# Nanobody design against a ComFB family protein from Cyanobacteriota

The target is a late competence development ComFB family protein from Cyanobacteriota; the sequence used may be only one domain of it. Competence is the ability of bacteria to take up DNA from their surroundings.

Target sequence: MDLYLNALESLVAQEVERQLQNLPPALVAYINSAQAIAYALNRLPPLYATSEEGWNKQQQKAKTQLAQQIESAVKSGLNAVLQNPLKPSTPLQLPPQTAEKYDRQILVNCPQYASVQLWP

The site is mostly helical. Its greasy part comprises Ala26, Leu27, Tyr30, Leu78 and Leu82, with Leu23, Pro24 and Pro85 on adjoining loops. Its polar part includes Asn79, Gln83, Ser76 and the positively charged Lys75, with the negatively charged Glu71 nearby.

The binder is a nanobody, numbered sequentially along the chain shown rather than by an antibody scheme.

Starting sequence: EVQLVESGGGLVQAGGSLRLSCVASGIIFSNNLMAWYRQPPGNERDWVATIFGGKTLYADSVKGRFTVSRDNAKNTLYLQMNSLEPEDTATYYCWDFMPDIWGQGTLVTVSS

A model of the two together, with the target as the first chain:
């Protein structure tokens, strides 16, 4: 099964870093970048690709058509993180058996996920 | 439309105090990130103090002398400046991170 990636992830991460450089360094220490990135990605259209050619096309589409939306979403994410300083939480970890994506076999055999419907 | 208006600047002797105000219109103050910056004559704009999420941060040069606070009921950000030095002479700007706007500034002159 081929990989599938959201072409926006790298662009959003780069924009987070760019905006952090405009903030005082003492403030940057209070920002969890992963939370700002996730916040922004959840407010942007999905741009998934399954090939290098598709990924390149989606990257160019994002750079030419979504630049201001990316900038706005990242700014909102940084603002949201700073309004509610980090609460203790457990970072995500990839399951050893499904490093690339969920394995349908594992979810069927796990009672707590038996009713979960997976998207393709 | 969101606007920020600073006031309270003026001429003060070294060792004196001033309180700057920044009144916002068009937004409701909350735990938004806001800051004070200053631009000394002929120099670049420098960060002074930030308030966000119930916390405050200060540049080393003003720590212990300046206090940032806000009154959400009045939509006003404050900067209490004590023990002023001639090096504090600058135009002071209020900044709101979102929607990324600046006030027009208020001049503070500290005479020796």

At the start, the binder's Leu33 (CDR1), Phe52 and Leu57 (both CDR2) cover the greasy helix surface. Trp95 and Phe97 in CDR3 reach Leu23, and Asp100 forms a salt bridge with Lys75.

Structures and binding outcomes here are all computed; none has been measured. Each design below modifies the working design, meaning the best so far by prediction.

## Asparagine 32 to histidine, lysine 55 to arginine

In the binder's CDR1, Asn32 hydrogen-bonds to the target's Gln83. In CDR2, Lys55 lies against Tyr30 and Pro85.

With both changes, the nanobody is more likely to bind, by the model, and this becomes the working design. Arg55 keeps both of the lysine's contacts, while His32 only grazes Asn79. The backbones of Asn31 and Leu33 now hydrogen-bond to Asn79, which may compensate for the lost bond to Gln83.

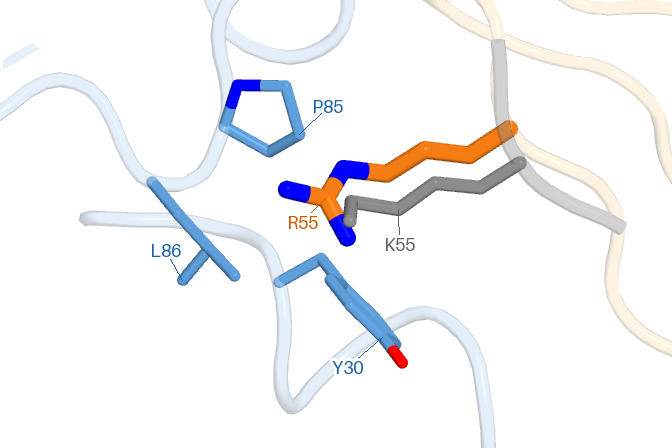
Lysine 55 to arginine near the target's Tyr30, Pro85 and Leu86, with the old side chain gray, the new one orange and the target blue. The close-ups each come from a single predicted structure, whose polar contacts are dashed; some don't hold up in repeat predictions, and the text doesn't count them.

## Asparagine 31 to aspartate, methionine 98 to valine

Asn31 (CDR1) packs against Gln83 and bonds to Asn79 through its backbone. Met98 (CDR3) touches Lys75, Ser76 and Asn79.

Predicted binding is weaker, so the working design stays as it was. Asp31 has only a glancing contact with Gln83, and the backbone bonds from positions 31 and 33 to Asn79 are gone. Val98 keeps Lys75 and Asn79 but loses Ser76, probably because it is smaller. His32 gains contact with Gln83, but Thr50 loses Leu27.

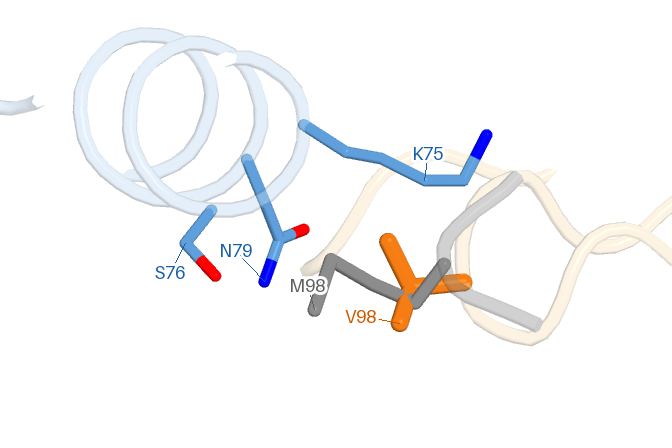
Methionine 98 to valine, with the target's Lys75, Ser76 and Asn79.

## Leucine 33 to phenylalanine, leucine 57 to phenylalanine

Leu33 packs against Leu27 and Leu82, and its backbone bonds to Asn79. Leu57 covers Ala26, Leu27 and Tyr30.

The pair is predicted to be strongly harmful and is not kept. Phe33 adds contact with Leu23, but the backbone bonds from 31 and 33 to Asn79 disappear. Phe57 loses Ala26. Two larger aromatic rings may be too bulky for a surface that the leucines already cover.

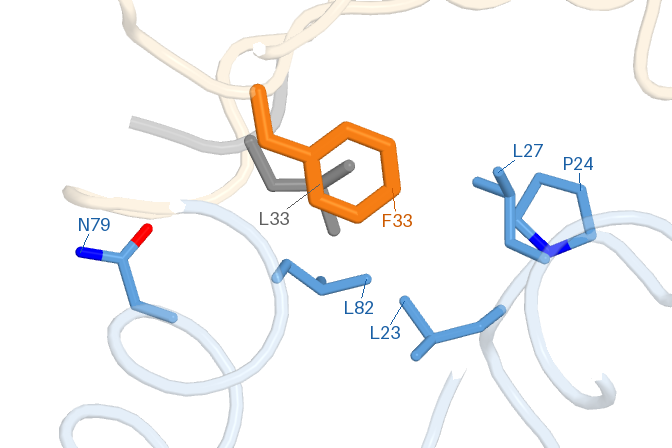
Leucine 33 to phenylalanine, with the target's Leu23, Pro24, Leu27, Asn79 and Leu82.

## Leucine 33 to isoleucine, glycine 53 to leucine

Leu33 has the contacts just described. Gly53, in CDR2, makes only slight contact with Leu82 and Gln83.

Together the changes are predicted to be harmless: binding comes out about the same, and the working design is unchanged. Leu53 now packs against Gln83 and Pro85. Ile33 touches Asn79 and Leu82 but gives up Leu27, and the backbone bonds from 31 and 33 are lost. The new contacts at 53 may roughly offset those losses.

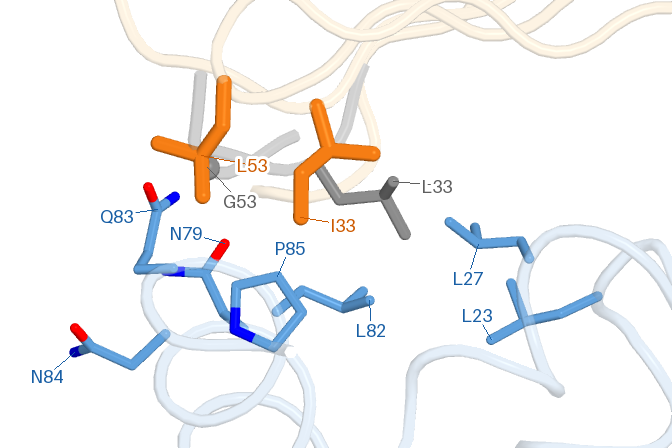
Leucine 33 to isoleucine and glycine 53 to leucine, with the target's Leu23, Leu27, Asn79, Leu82, Gln83, Asn84 and Pro85.

## Asparagine 31 to tyrosine, phenylalanine 52 to serine, leucine 57 to glycine, phenylalanine 97 to serine

Phe52 rests on Leu27, Tyr30 and Leu82, beside Leu57. Phe97 touches Leu23, Lys75, Leu78 and Asn79, and its backbone bonds to Lys75. Asn31 contacts Asn79 and Gln83.

This design is far less likely to bind, by the model, and is set aside. The model finds no reliable placement for it, so there are no new contacts to read. Three greasy side chains are cut down at once, which plausibly strips away much of the hydrophobic contact, but the changes cannot be separated.

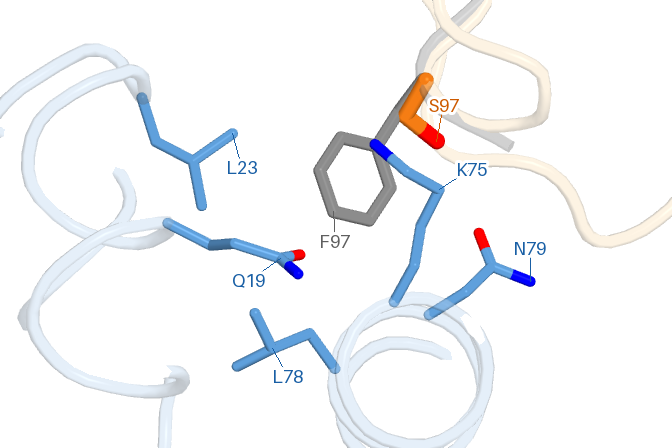
Phenylalanine 97 to serine, laid onto the earlier design's pose, with the target's Gln19, Leu23, Lys75, Leu78 and Asn79.

## Phenylalanine 52 to leucine, leucine 57 to valine

These neighbours in CDR2 together cover Ala26, Leu27, Tyr30 and Leu82.

Predicted binding is much weaker, and the working design stands. Leu52 reaches Leu82 and Gln83 but no longer Leu27 or Tyr30, and Val57 merely brushes Ala26. Arg55 also loses Tyr30, and the backbone bonds to Asn79 vanish. The smaller side chains probably leave the greasy surface poorly covered.

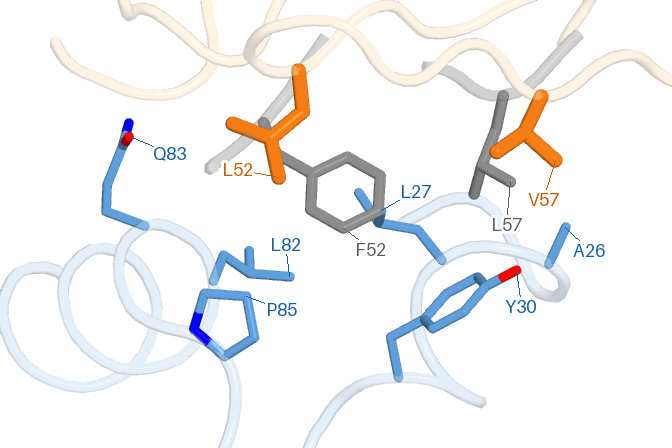
Phenylalanine 52 to leucine and leucine 57 to valine, with the target's Ala26, Leu27, Tyr30, Leu82, Gln83 and Pro85.

## Asparagine 31 to aspartate, leucine 33 to threonine, phenylalanine 97 to leucine, proline 99 to leucine

Asn31, Leu33 and Phe97 have the contacts given above. Pro99, in CDR3, has no steady contact with the target.

The combination is predicted to be helpful and becomes the working design. Thr33's side chain hydrogen-bonds to Asn79 and Gln83, and it still packs on Leu82. The backbone of Asp31 bonds to the same two polar residues, and that of Gly53 to Gln83. Leu97 keeps Leu23 and Asn79 but gives up Lys75 and Leu78; Leu99 touches nothing steadily. Threonine's hydroxyl may suit this polar patch, though no single change can take the credit.

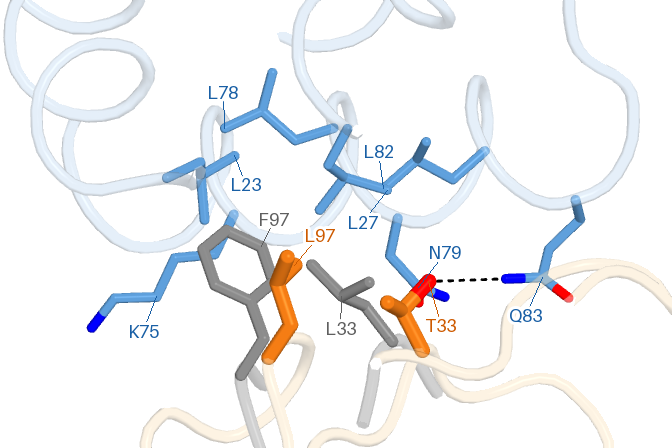
Phenylalanine 97 to leucine and leucine 33 to threonine, with the target's Leu23, Leu27, Lys75, Leu78, Asn79, Leu82 and Gln83.

## Leucine 57 to histidine, aspartate 100 to arginine

Leu57 still covers Ala26, Leu27 and Tyr30. Asp100 (CDR3) packs on Lys75 and forms a salt bridge with it, despite having the like-charged Glu71 close by.

The model rates this design far less likely to bind, and it is dropped. No dependable pose emerges. Arginine has the same charge as Lys75, so it would probably replace attraction with repulsion; how much the histidine adds is unknown.

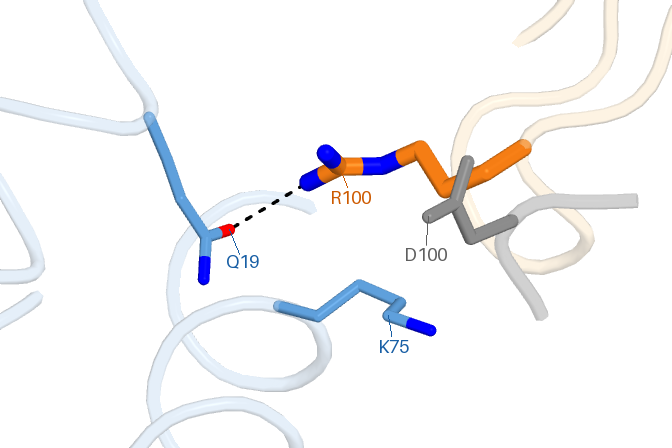
Aspartate 100 to arginine, with the target's Gln19 and Lys75.

## Threonine 50 to lysine, phenylalanine 52 to leucine, glycine 53 to valine, leucine 97 to serine

Thr50 (CDR2) packs on Leu27, near Phe52. Gly53 offers its backbone bond to Gln83, and Leu97 touches Leu23 and Asn79.

Predicted binding drops sharply, and the working design is retained. Again the pose is unreliable. Loss of greasy surface at 52 and 97 is a likely contributor, but four changes came together.

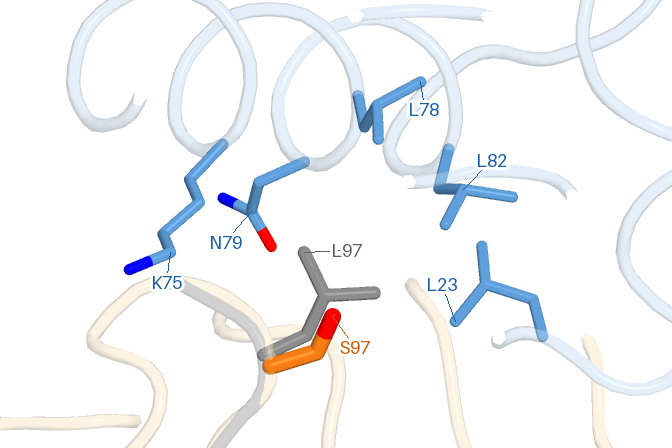
Leucine 97 to serine, laid onto the earlier design's pose, with the target's Leu23, Lys75, Leu78, Asn79 and Leu82.

## Leucine 57 to alanine, leucine 97 to phenylalanine

Leu57 covers Ala26, Leu27 and Tyr30; Leu97 touches Leu23 and Asn79.

This design is less likely to bind, by the model, and is not carried forward. Phe97 regains Lys75 and Leu78, plus a backbone bond to Lys75. Ala57, however, has no steady contact, probably because it is too short. Asp31 loses its backbone bond to Gln83, and Asp100 its packing on Lys75.

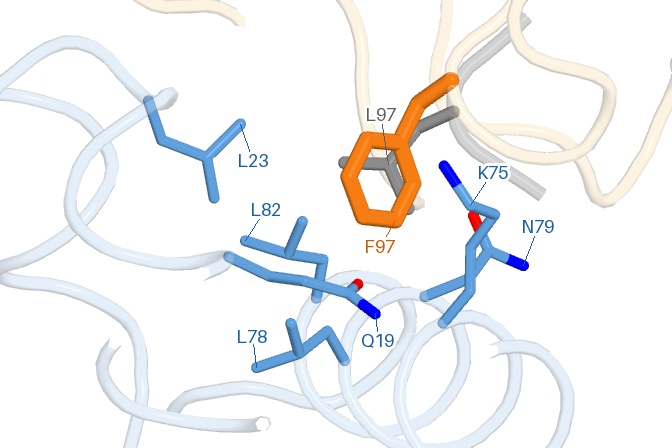
Leucine 97 to phenylalanine, with the target's Gln19, Leu23, Lys75, Leu78, Asn79 and Leu82.

## Threonine 33 to serine, phenylalanine 52 to leucine, glycine 53 to arginine, leucine 97 to tyrosine

Thr33 bonds to Asn79 and Gln83, Phe52 covers the greasy helix surface, Gly53 bonds to Gln83 through its backbone, and Leu97 sits by Leu23.

The set is predicted to be severely harmful, so the working design remains. With no trustworthy pose, the contacts cannot say which change matters. Serine keeps a hydroxyl, so lost polarity at 33 is not an obvious cause.

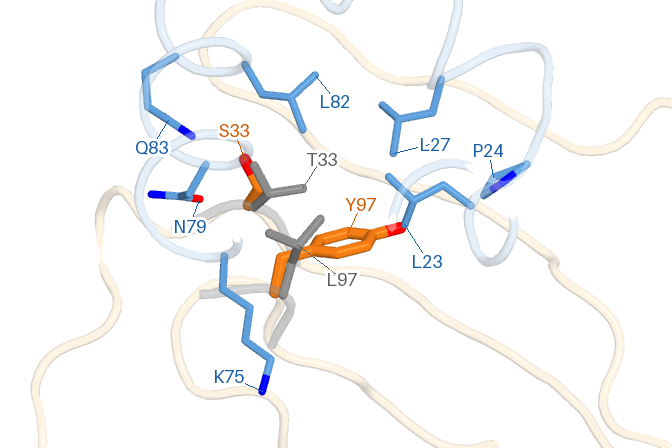
Leucine 97 to tyrosine and threonine 33 to serine, laid onto the earlier design's pose, with the target's Leu23, Pro24, Leu27, Lys75, Asn79, Leu82 and Gln83.

## Histidine 32 to asparagine, threonine 33 to tyrosine

His32 makes only light contact with Asn79 and Gln83, while Thr33 bonds to both.

Predicted binding is weaker, and neither change is kept. Asn32 now bonds to Asn79, and Tyr33 spreads over Leu23, Leu27 and Leu82. But threonine's side-chain bonds are gone, as are both backbone bonds from Asp31 and Thr50's contact with Leu27. Tyrosine's bulk may disturb this network.

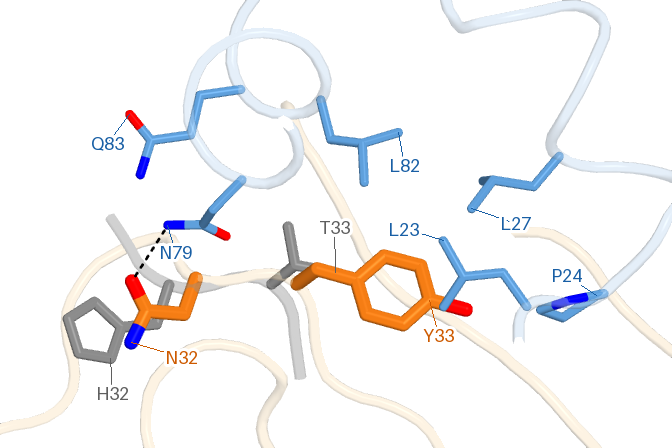
Threonine 33 to tyrosine and histidine 32 to asparagine, with the target's Leu23, Pro24, Leu27, Asn79, Leu82 and Gln83.

## Phenylalanine 52 to tryptophan, glycine 53 to glutamate, leucine 57 to valine, leucine 97 to methionine

Phe52 and Leu57 cover the greasy helix surface, Gly53 bonds to Gln83, and Leu97 touches Leu23 and Asn79.

By the model, binding becomes much less likely, and the working design holds. Trp52 keeps all the old contacts and adds a side-chain bond to Leu82's backbone. Met97 gains Leu78 and Leu82 but loses Asn79. Glu53 packs on Gln83 without the backbone bond, and Val57 retains only Tyr30. The smaller valine may cost coverage, but the contacts do not account for so large a drop.

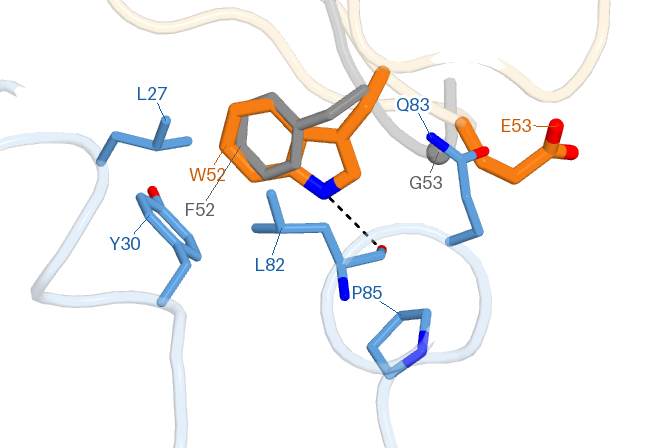
Phenylalanine 52 to tryptophan and glycine 53 to glutamate, with the target's Leu27, Tyr30, Leu82, Gln83 and Pro85.

## Histidine 32 to isoleucine, phenylalanine 52 to leucine

His32 grazes Asn79 and Gln83; Phe52 packs on Leu27, Tyr30 and Leu82.

The pair is predicted to be highly damaging and is rejected. No reliable pose is available. Leucine's smaller side chain may cover the site less well than phenylalanine's ring, though the isoleucine could also contribute.

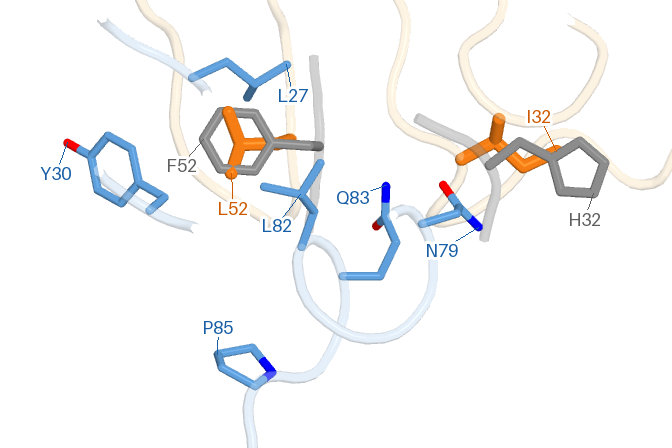
Phenylalanine 52 to leucine and histidine 32 to isoleucine, with the target's Leu27, Tyr30, Asn79, Leu82, Gln83 and Pro85.

## Phenylalanine 29 to serine, methionine 98 to valine

Phe29, in CDR1, has no steady contact with the target. Met98 packs on Ser76 and Asn79.

Predicted binding is stronger, and this becomes the working design. Val98 keeps Asn79 but not Ser76, and Ser29 still touches nothing steadily. Elsewhere, Asp31 now packs on Gln83 and Leu97 on Lys75. These modest shifts do not clearly explain the gain, nor do they show which change brings it.

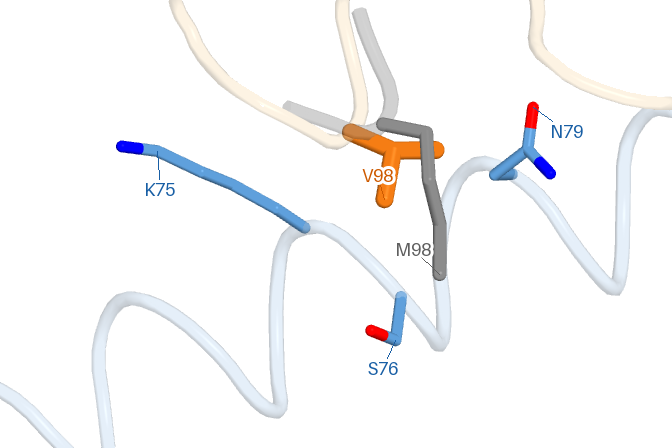
Methionine 98 to valine, with the target's Lys75, Ser76 and Asn79.

## Aspartate 31 to isoleucine, glycine 53 to valine, leucine 97 to phenylalanine, aspartate 100 to leucine

Asp31 packs on Gln83 and bonds to it and Asn79 through its backbone. Gly53 also bonds to Gln83, Leu97 packs on Lys75, and Asp100 holds its salt bridge to Lys75.

The model predicts a large loss of binding, so nothing is carried forward. It gives no dependable pose. Leucine at 100 has no charge to pair with Lys75, a likely part of the loss.

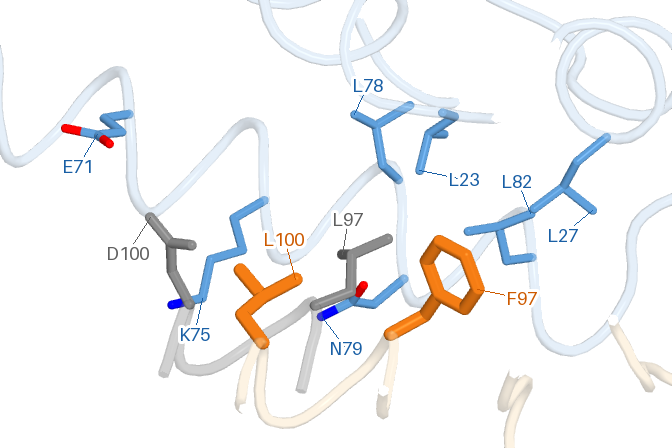
Leucine 97 to phenylalanine and aspartate 100 to leucine, with the target's Leu23, Leu27, Glu71, Lys75, Leu78, Asn79 and Leu82.

## Threonine 50 to tryptophan, tryptophan 95 to valine

Thr50 packs on Leu27, and Trp95 (CDR3) on Leu23.

Predicted binding is weaker, and the working design stays in place. Trp50 covers Leu23, Pro24 and Leu27, but Val95 has no steady contact and Leu97 loses Lys75. Valine is probably too small to replace the tryptophan at 95.

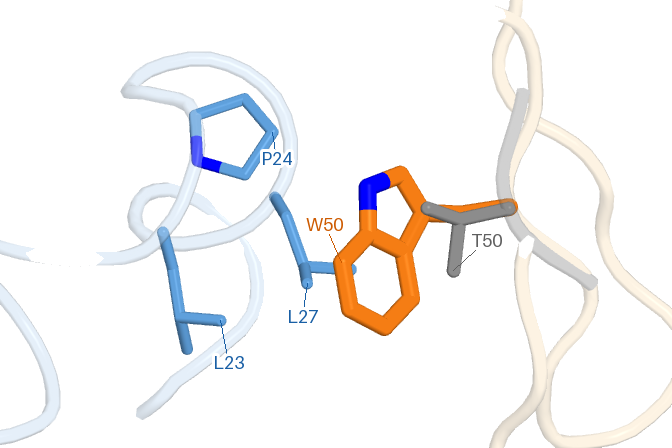
Threonine 50 to tryptophan, with the target's Leu23, Pro24 and Leu27.

## Glycine 53 to glutamine, leucine 97 to phenylalanine

Gly53 bonds to Gln83 through its backbone, and Leu97 packs on Lys75.

This design is far less likely to bind, by the model, and is not adopted. Gln53 keeps the backbone bond and also packs on Gln83, while Phe97 touches Leu23, Lys75, Leu78 and Asn79. Contacts increase at both positions, so they do not explain the result.

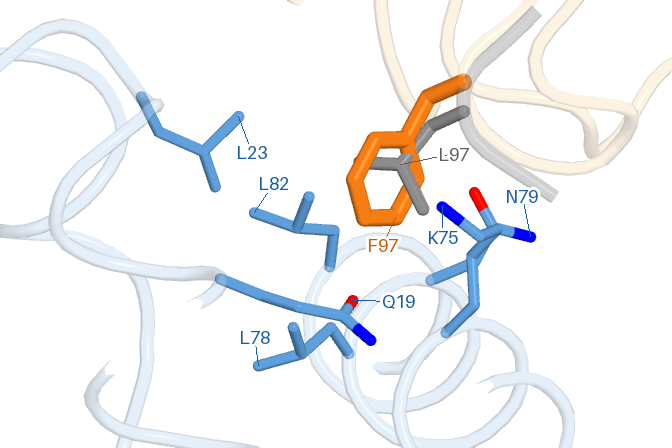
Leucine 97 to phenylalanine, with the target's Gln19, Leu23, Lys75, Leu78, Asn79 and Leu82.

## The best design

The best design by prediction is the one that introduced Ser29 and Val98. It also carries His32, Arg55, Asp31, Thr33, Leu97 and Leu99, and is far more likely to bind than the starting nanobody, by the model.

Final sequence: EVQLVESGGGLVQAGGSLRLSCVASGIISSDHTMAWYRQPPGNERDWVATIFGGRTLYADSVKGRFTVSRDNAKNTLYLQMNSLEPEDTATYYCWDLVLDIWGQGTLVTVSS

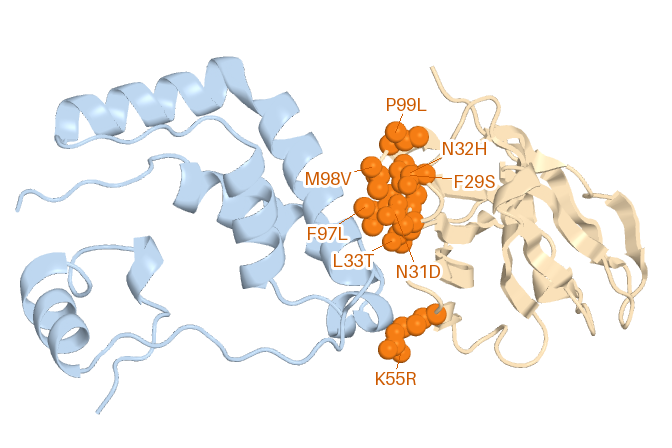
The whole final complex, with the target pale blue, the binder pale orange and the side chains that differ from the start shown as orange spheres.

## What this target wants from a binder

The predictions favor a greasy centre in CDR2. Phe52 and Leu57 cover Ala26, Leu27, Tyr30 and Leu82, and every design that alters either one is predicted to be weaker. Neither was changed alone, but keeping an aromatic ring at 52 and leucine at 57 is the safer choice.

Around Asn79 and Gln83, the predictions favor polar partners. Thr33 and Asp31 arrive together in an improved design, although aspartate at 31 also appears in a weaker one. Bulky aromatics at 33 accompany weaker predictions.

At Lys75, a negative charge fits: both designs that replace Asp100, with arginine or leucine, fare much worse. Arg55 is a reasonable partner for Tyr30 and Pro85, and Trp95 for Leu23.

Position 53 is best left as glycine. Leucine there was neutral in an early design, but every later replacement accompanies a large predicted loss. At 97, leucine is favored; returning to phenylalanine adds contacts yet never accompanies a gain. More contact, then, is not a reliable guide to stronger predicted binding. Valine at 98 depends on context, appearing in one weaker design and one stronger one.